This site on a bacterial AhpC/TSA family protein mixes greasy and charged side chains across strands, loops and adjoining helices. A binder has to cover the nonpolar surface while giving the polar groups suitable partners in place of water.

Target sequence: MKLSPGQDAPLFFASTWDDQPIELKVLRGKPVWLAFFRYAACPLCNLRVHQMIQRFDAYQSRGLQVLAVFQSPAEKMAEYVGKQAPPFPLIADPEEGLYARYGLGNSLLGFAAPRNLKKAMEAARAGFVPGVPDGTVTRLPADFLIDAGGVIRDVYYAPEIGEHIPFERVEAFIDSQARAAAAQATP

The starting design is a 65-residue minibinder with three helices: DEARERKSFLRHLKRLRHLLATGKTGSPLYLRTYKFFKAVGYDPDEDDKKYSDQEVVDSFFRRMR

All structures and binding effects here are computed, and only experiments could confirm them. Each trial alters the parent, meaning the best design so far.

## Trial 1: Phe60Lys

Phe60Lys, in the binder's third helix, is predicted to bind far worse. Phenylalanine lies against target Phe13 and Glu23, whereas lysine only forms a salt bridge with Glu23. Binder Val40, Arg63 and Met64 also lose contacts, suggesting that the new charge pair comes at the cost of the surrounding fit.

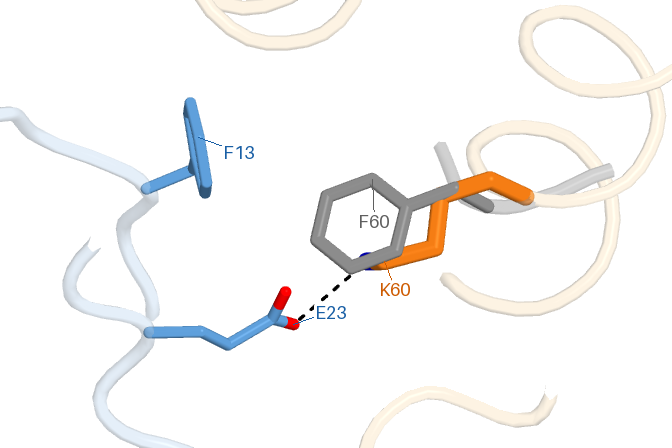
Phe60Lys beside target Phe13 and Glu23, with the old side chain gray, the new one orange and target residues blue. The close-ups each come from a single predicted structure, whose polar contacts are dashed; only those that persist from model to model count as bonds in the text.

## Trial 2: Leu16Phe

Leu16Phe leaves predicted binding about the same, and the parent stays. Neither side chain at this first-helix position makes lasting contact with the target, so the ring apparently has little to add.

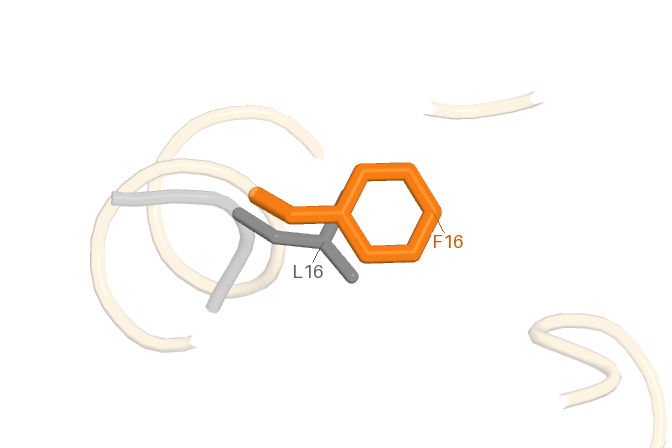
Leu16Phe, with no target residue near enough to draw.

## Trial 3: Arg4Glu

Arg4Glu is predicted to diminish binding. This first-helix residue still touches target Glu95, but the salt bridge gives way to neighboring negative charges, which probably repel. Binder Val40 also loses touch with target Val26.

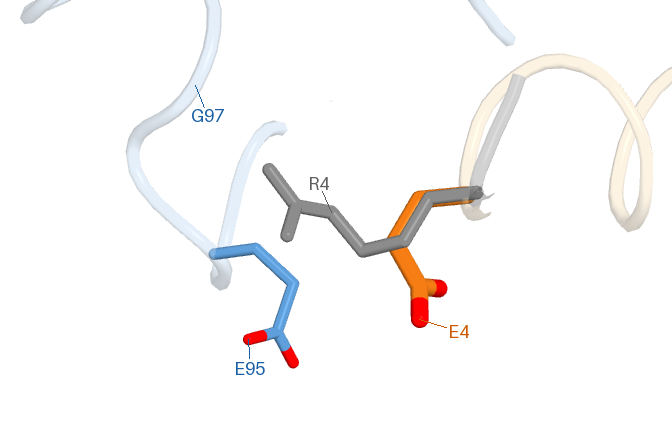
Arg4Glu with target Glu95 and Gly97.

## Trial 4: Glu5Arg

With Glu5Arg, the design is predicted to bind far worse. In the parent, Glu5 rests against target Phe13, hydrogen-bonds to its backbone and forms a salt bridge with target Arg101. The variant cannot be placed reliably, plausibly because arginine cannot accept that hydrogen bond and brings a like charge toward Arg101.

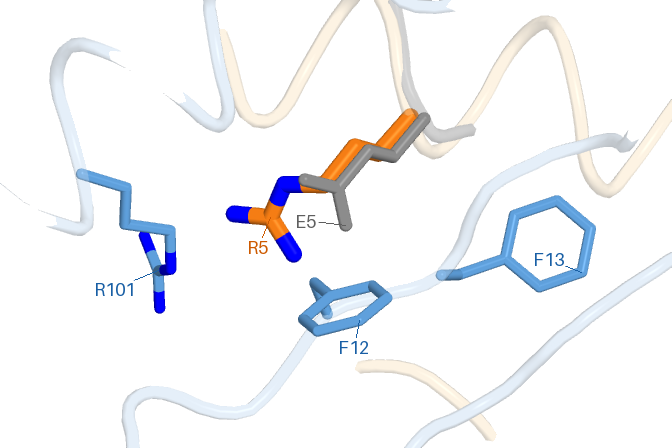
Glu5Arg with target Phe12, Phe13 and Arg101.

## Trial 5: Thr33Tyr/Ala39Lys/Arg65Gln

Thr33Tyr/Ala39Lys/Arg65Gln is predicted to boost binding and becomes the parent. In the second helix, Thr33 and Ala39 only graze target Gln20 and Val26, while the larger Tyr33 and Lys39 settle against target Pro21 and Val26. The terminal Gln65 brushes target Lys25, where arginine had no lasting contact.

Elsewhere, binder Asp1 gains a salt bridge to target Arg101, and binder Arg15 loses its hydrogen bond to the backbone of target Asp19. Fuller nonpolar coverage may explain the gain, but no single change can be credited.

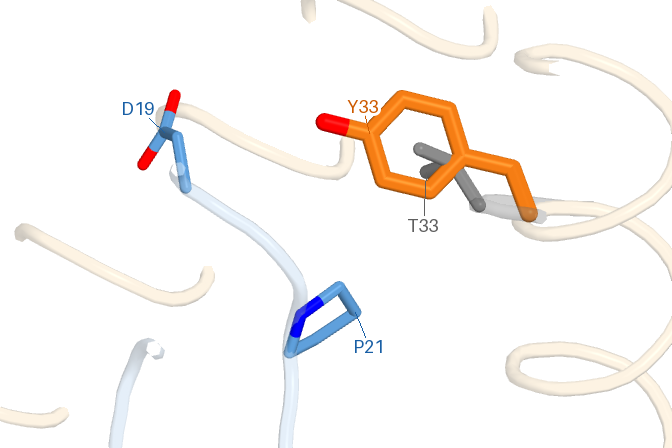
Thr33Tyr with target Asp19 and Pro21.

## Trial 6: Phe60Asn

Phe60Asn is predicted to bind better and is carried forward. Asparagine gives up the ring's contact with target Phe13 but hydrogen-bonds to target Glu23, which binder Val40 now touches too. A compact, neutral donor may satisfy this carboxylate without the disturbance seen with lysine, although lysine was tried in an earlier parent.

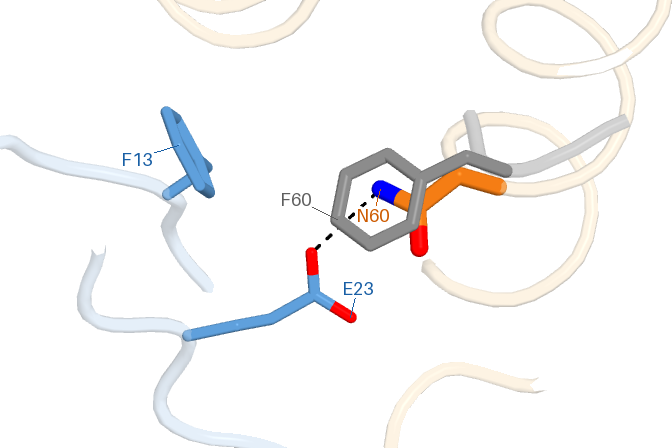
Phe60Asn with target Phe13 and Glu23.

## Trial 7: His12Lys

His12Lys is predicted to diminish binding sharply. From the first helix, histidine nestles among target Phe13, Asp19, Gln20 and Pro21 and hydrogen-bonds to Ser15. Lysine yields no dependable model of the complex, perhaps because a flexible, charged chain cannot replace a flat, polar ring.

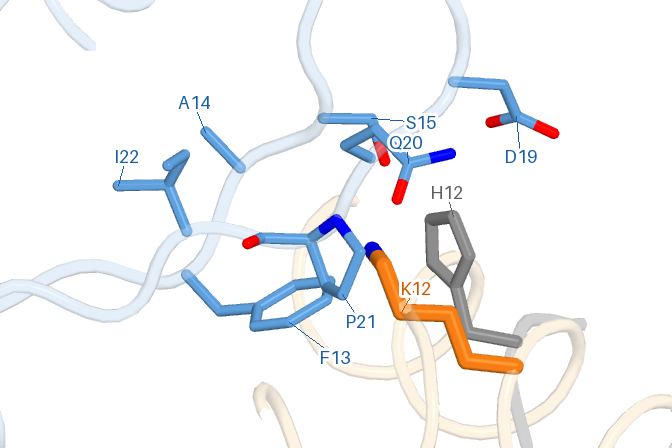
His12Lys overlaid on the parent's pose, with target Phe13, Ser15, Asp19, Gln20 and Pro21 among the residues drawn.

## Trial 8: Phe61Tyr

The Phe61Tyr variant is predicted to bind worse. In the parent, this third-helix ring touches target Phe13, but tyrosine makes no sustained contact. Its hydroxyl may be hard to accommodate in these nonpolar surroundings.

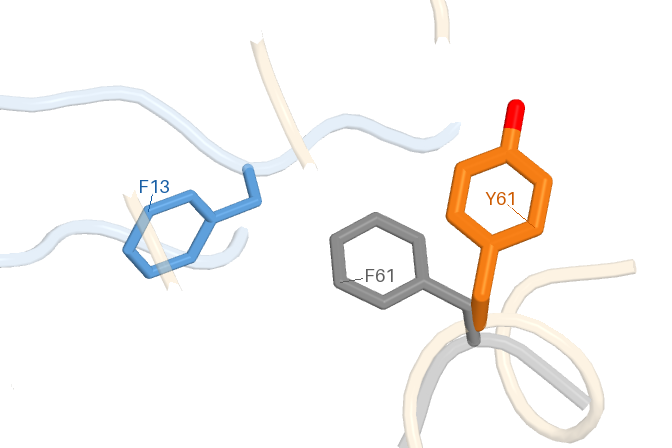
Phe61Tyr with target Phe13.

## Trial 9: Glu5Leu/Val40Ala/Asn60His

Together, Glu5Leu/Val40Ala/Asn60His are predicted to diminish binding greatly. Leucine lacks the carboxylate that engages target Arg101 and the Phe13 backbone, alanine offers less surface to target Glu23 and Val26, and histidine replaces the amide bonded to Glu23. The variant's placement is uncertain, and the three effects cannot be separated.

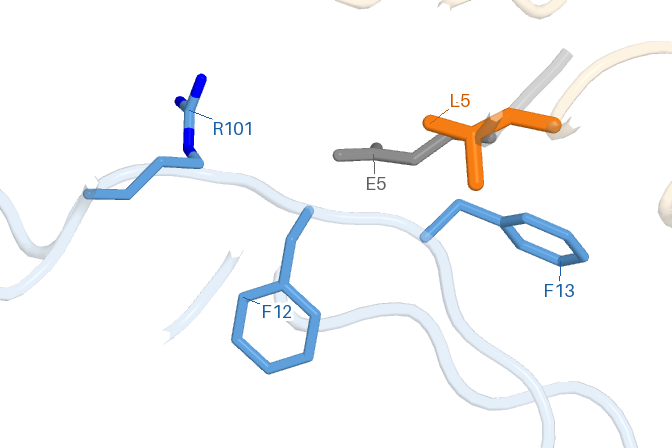
Glu5Leu with target Phe12, Phe13 and Arg101.

## Trial 10: Asp1Lys/Arg4Leu/Phe9Met

Asp1Lys/Arg4Leu/Phe9Met is predicted to bind much worse. Lys1 lies against target Gly97, whereas Asp1 had a marginal contact with Arg101. Leu4 still touches target Glu95 but cannot form a salt bridge, and Met9 replaces an aromatic ring against target Phe13. The lost charge pair would fit trial 3, though any of these changes could contribute.

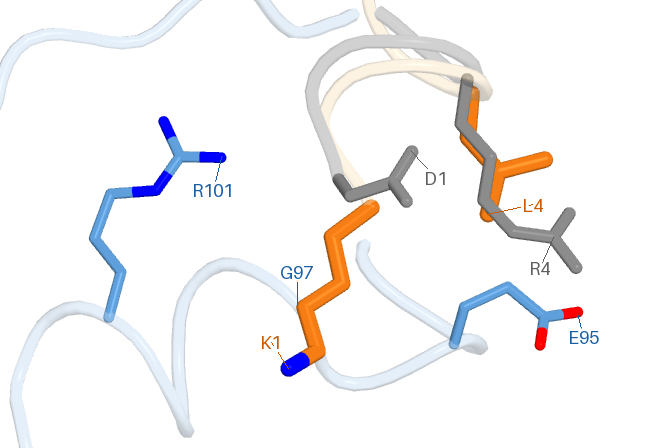
Asp1Lys and Arg4Leu with target Glu95, Gly97 and Arg101.

## Trial 11: Phe36Tyr

For Phe36Tyr, the prediction is far worse binding. The second-helix phenylalanine spans target Phe13, Pro21, Ile22 and Glu23. Tyrosine keeps Phe13 and Pro21, but trades the rest for a hydrogen bond to Glu23. Binder Asn60 loses its own bond to Glu23 and binder Val40 loses its contacts, so the hydroxyl seems to displace a better arrangement.

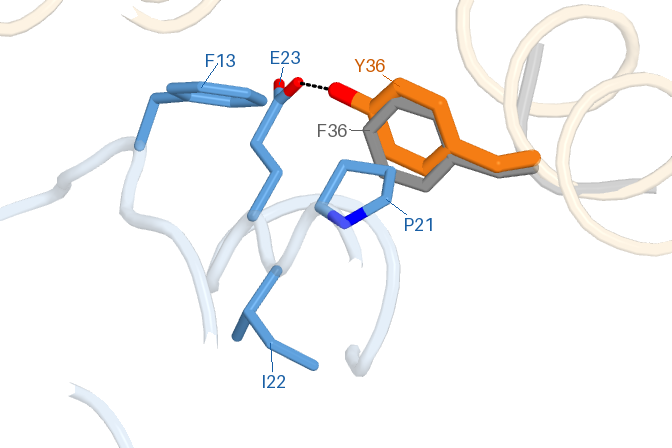
Phe36Tyr with target Phe13, Pro21, Ile22 and Glu23.

## Trial 12: Arg32Ala

Arg32Ala is predicted to diminish binding substantially. Arginine hydrogen-bonds to target Gln20, while alanine instead touches target Phe13 and Pro21. Further along the second helix, Val40 parts from target Glu23 and Val26. Losing the polar link may let this helix shift.

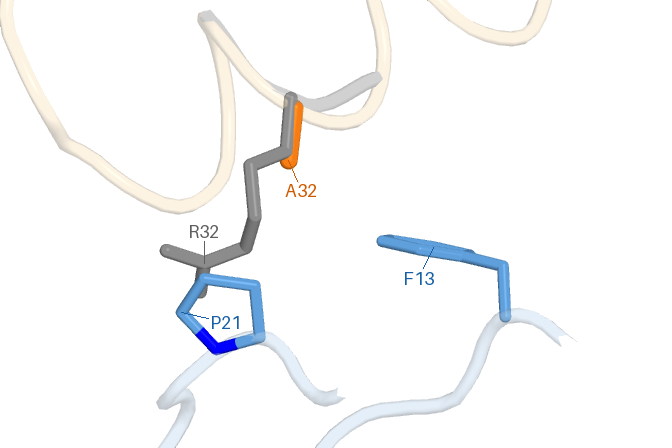
Arg32Ala with target Phe13 and Pro21, the old binder overlaid on the new pose.

## Trial 13: His12Phe/Asn60Phe/Arg63Asn

The combination His12Phe/Asn60Phe/Arg63Asn is predicted to bind worse. Binder Phe12 covers much the same surface as histidine but cannot hydrogen-bond to target Ser15. Phe60 regains contact with target Phe13 and forfeits the bond to Glu23, while Asn63 keeps the main-chain bond to target Lys25.

Binder Tyr33 gains hydrogen bonds to target Asp19, but binder Ser8 loses its bond to Ser15 and Val40 loses its contacts. Undoing trial 6 probably contributes, so the cost of His12Phe alone is unknown.

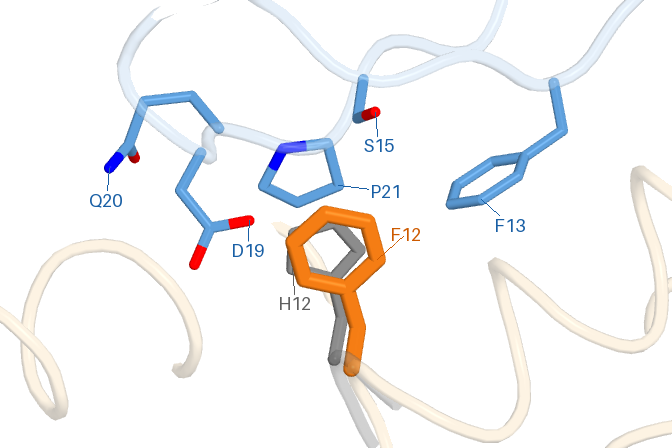
His12Phe with target Phe13, Ser15, Asp19, Gln20 and Pro21.

## Trial 14: Glu5Trp

Glu5Trp is predicted to bind far worse. Tryptophan touches target Phe13 but makes neither the bond to its backbone nor the salt bridge to Arg101, and nearby binder Arg4 and Ser8 lose contacts. New links from binder Arg15 to target Asp19 and from Arg63 to target Glu23 do not appear to compensate. As with arginine, the missing carboxylate is a likely cause.

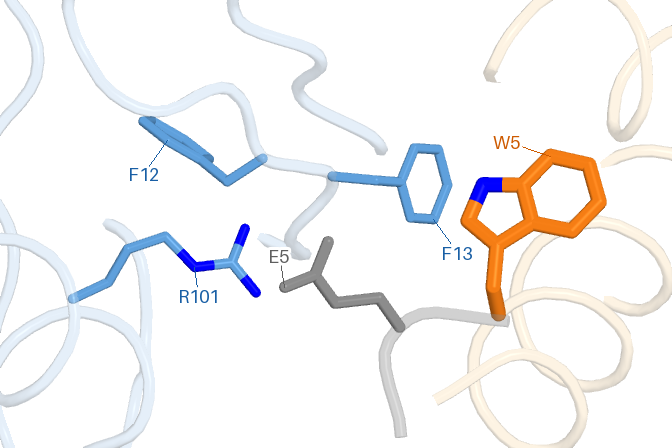
Glu5Trp with target Phe12, Phe13 and Arg101.

## Trial 15: Val40Leu

Val40Leu is predicted to diminish binding. Both side chains sit against target Glu23 and Val26, so the contacts do not explain the difference.

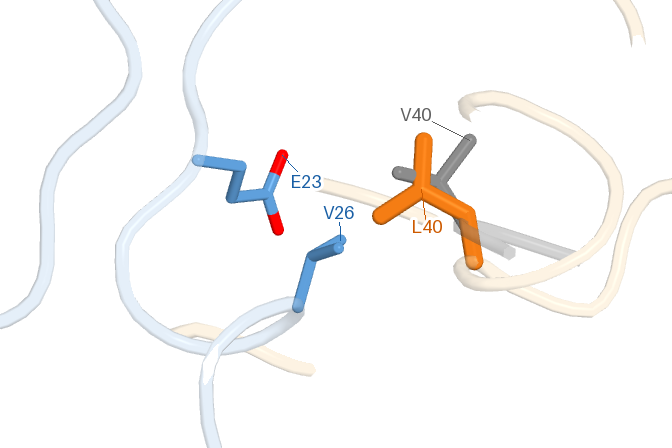
Val40Leu with target Glu23 and Val26.

## Trial 16: Tyr33Phe

With Tyr33Phe, the design is predicted to bind worse. Either ring rests on target Pro21. The hydroxyl seems to matter, but the parent's contacts do not reveal why.

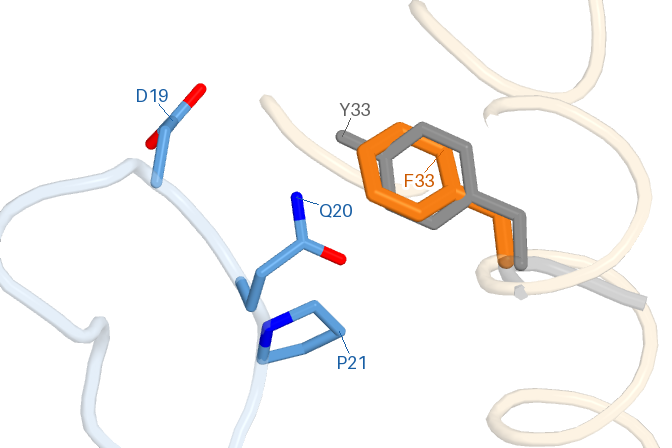
Tyr33Phe with target Asp19, Gln20 and Pro21.

## Trial 17: Arg4Tyr/Glu5Pro/Arg11Thr

Arg4Tyr/Glu5Pro/Arg11Thr is predicted to diminish binding severely. These changes remove the charges that pair with target Glu95, Arg101 and Asp19, respectively, and proline may also distort the first helix. No trustworthy placement emerges, and the loss cannot be assigned to one change.

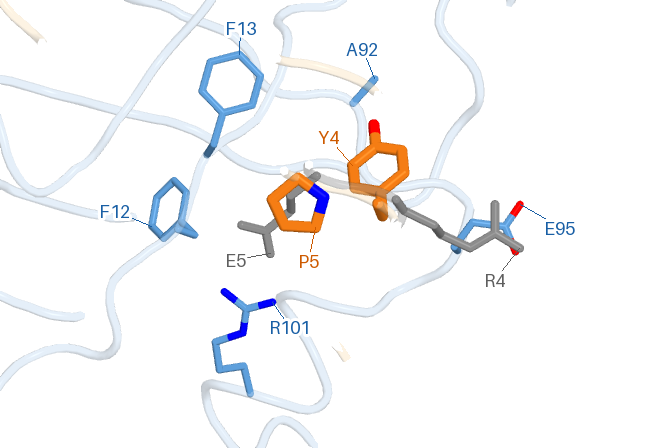
Arg4Tyr and Glu5Pro overlaid on the parent's pose, with target Phe12, Phe13, Ala92, Glu95 and Arg101.

## Trial 18: Arg32Ser

Predicted binding is essentially unchanged by Arg32Ser, and the parent is retained. Serine preserves the hydrogen bond to target Gln20. Set beside the alanine result, this suggests that the bond matters more than arginine's length or charge.

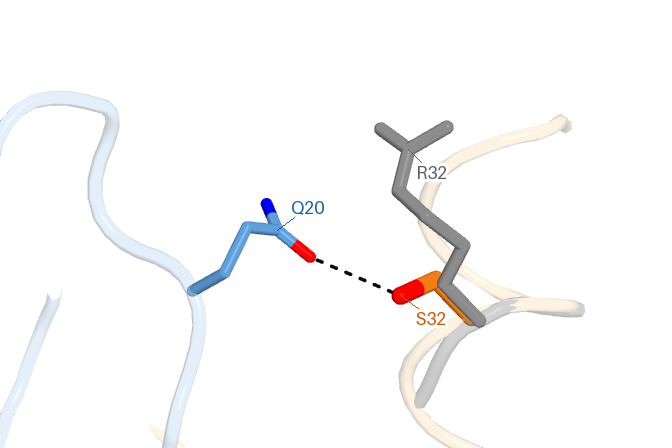
Arg32Ser with target Gln20.

## The final design

The best design is the one from trial 6, carrying Thr33Tyr/Ala39Lys/Phe60Asn/Arg65Gln. It is predicted to bind far better than the start, with a confidently modelled interface.

Final sequence: DEARERKSFLRHLKRLRHLLATGKTGSPLYLRYYKFFKKVGYDPDEDDKKYSDQEVVDSNFRRMQ

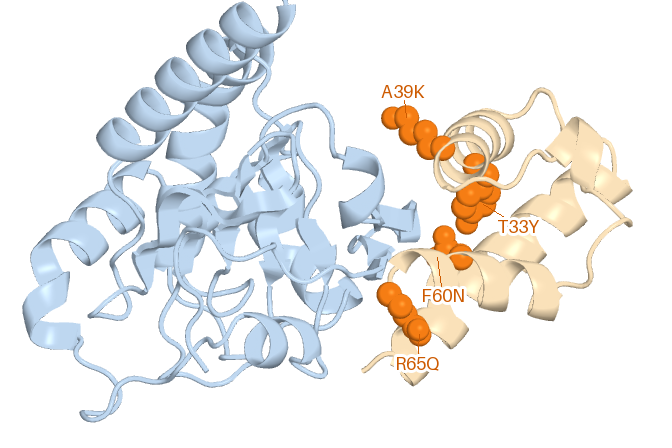
The final complex, with the target pale blue, the binder pale orange and side chains that differ from the start as orange spheres.

## What this target wants

The predictions favor a nonpolar center around target Phe13 and Pro21, covered by binder Phe9, Phe36, Phe61 and Tyr33, with the polar ring of His12 also bonding to target Ser15. They favor phenylalanine over tyrosine at binder positions 36 and 61, but the reverse at 33. Near target Val26, valine is preferred to leucine at 40.

Around that center, they favor matched charges: binder Glu5 for target Arg101 and the Phe13 backbone, and binder Arg4 for target Glu95. Binder Arg11 and Arg15 pair with target Asp19, though neither is tested alone. Target Glu23 is best served by a small, neutral donor, asparagine, at binder position 60, and target Gln20 by a hydrogen-bonding side chain such as arginine or serine at 32.

The predictions argue against replacing Glu5, reversing the charge at 4, or placing lysine at 12 or 60. They also warn against adding a polar contact that disrupts the fit of neighboring residues.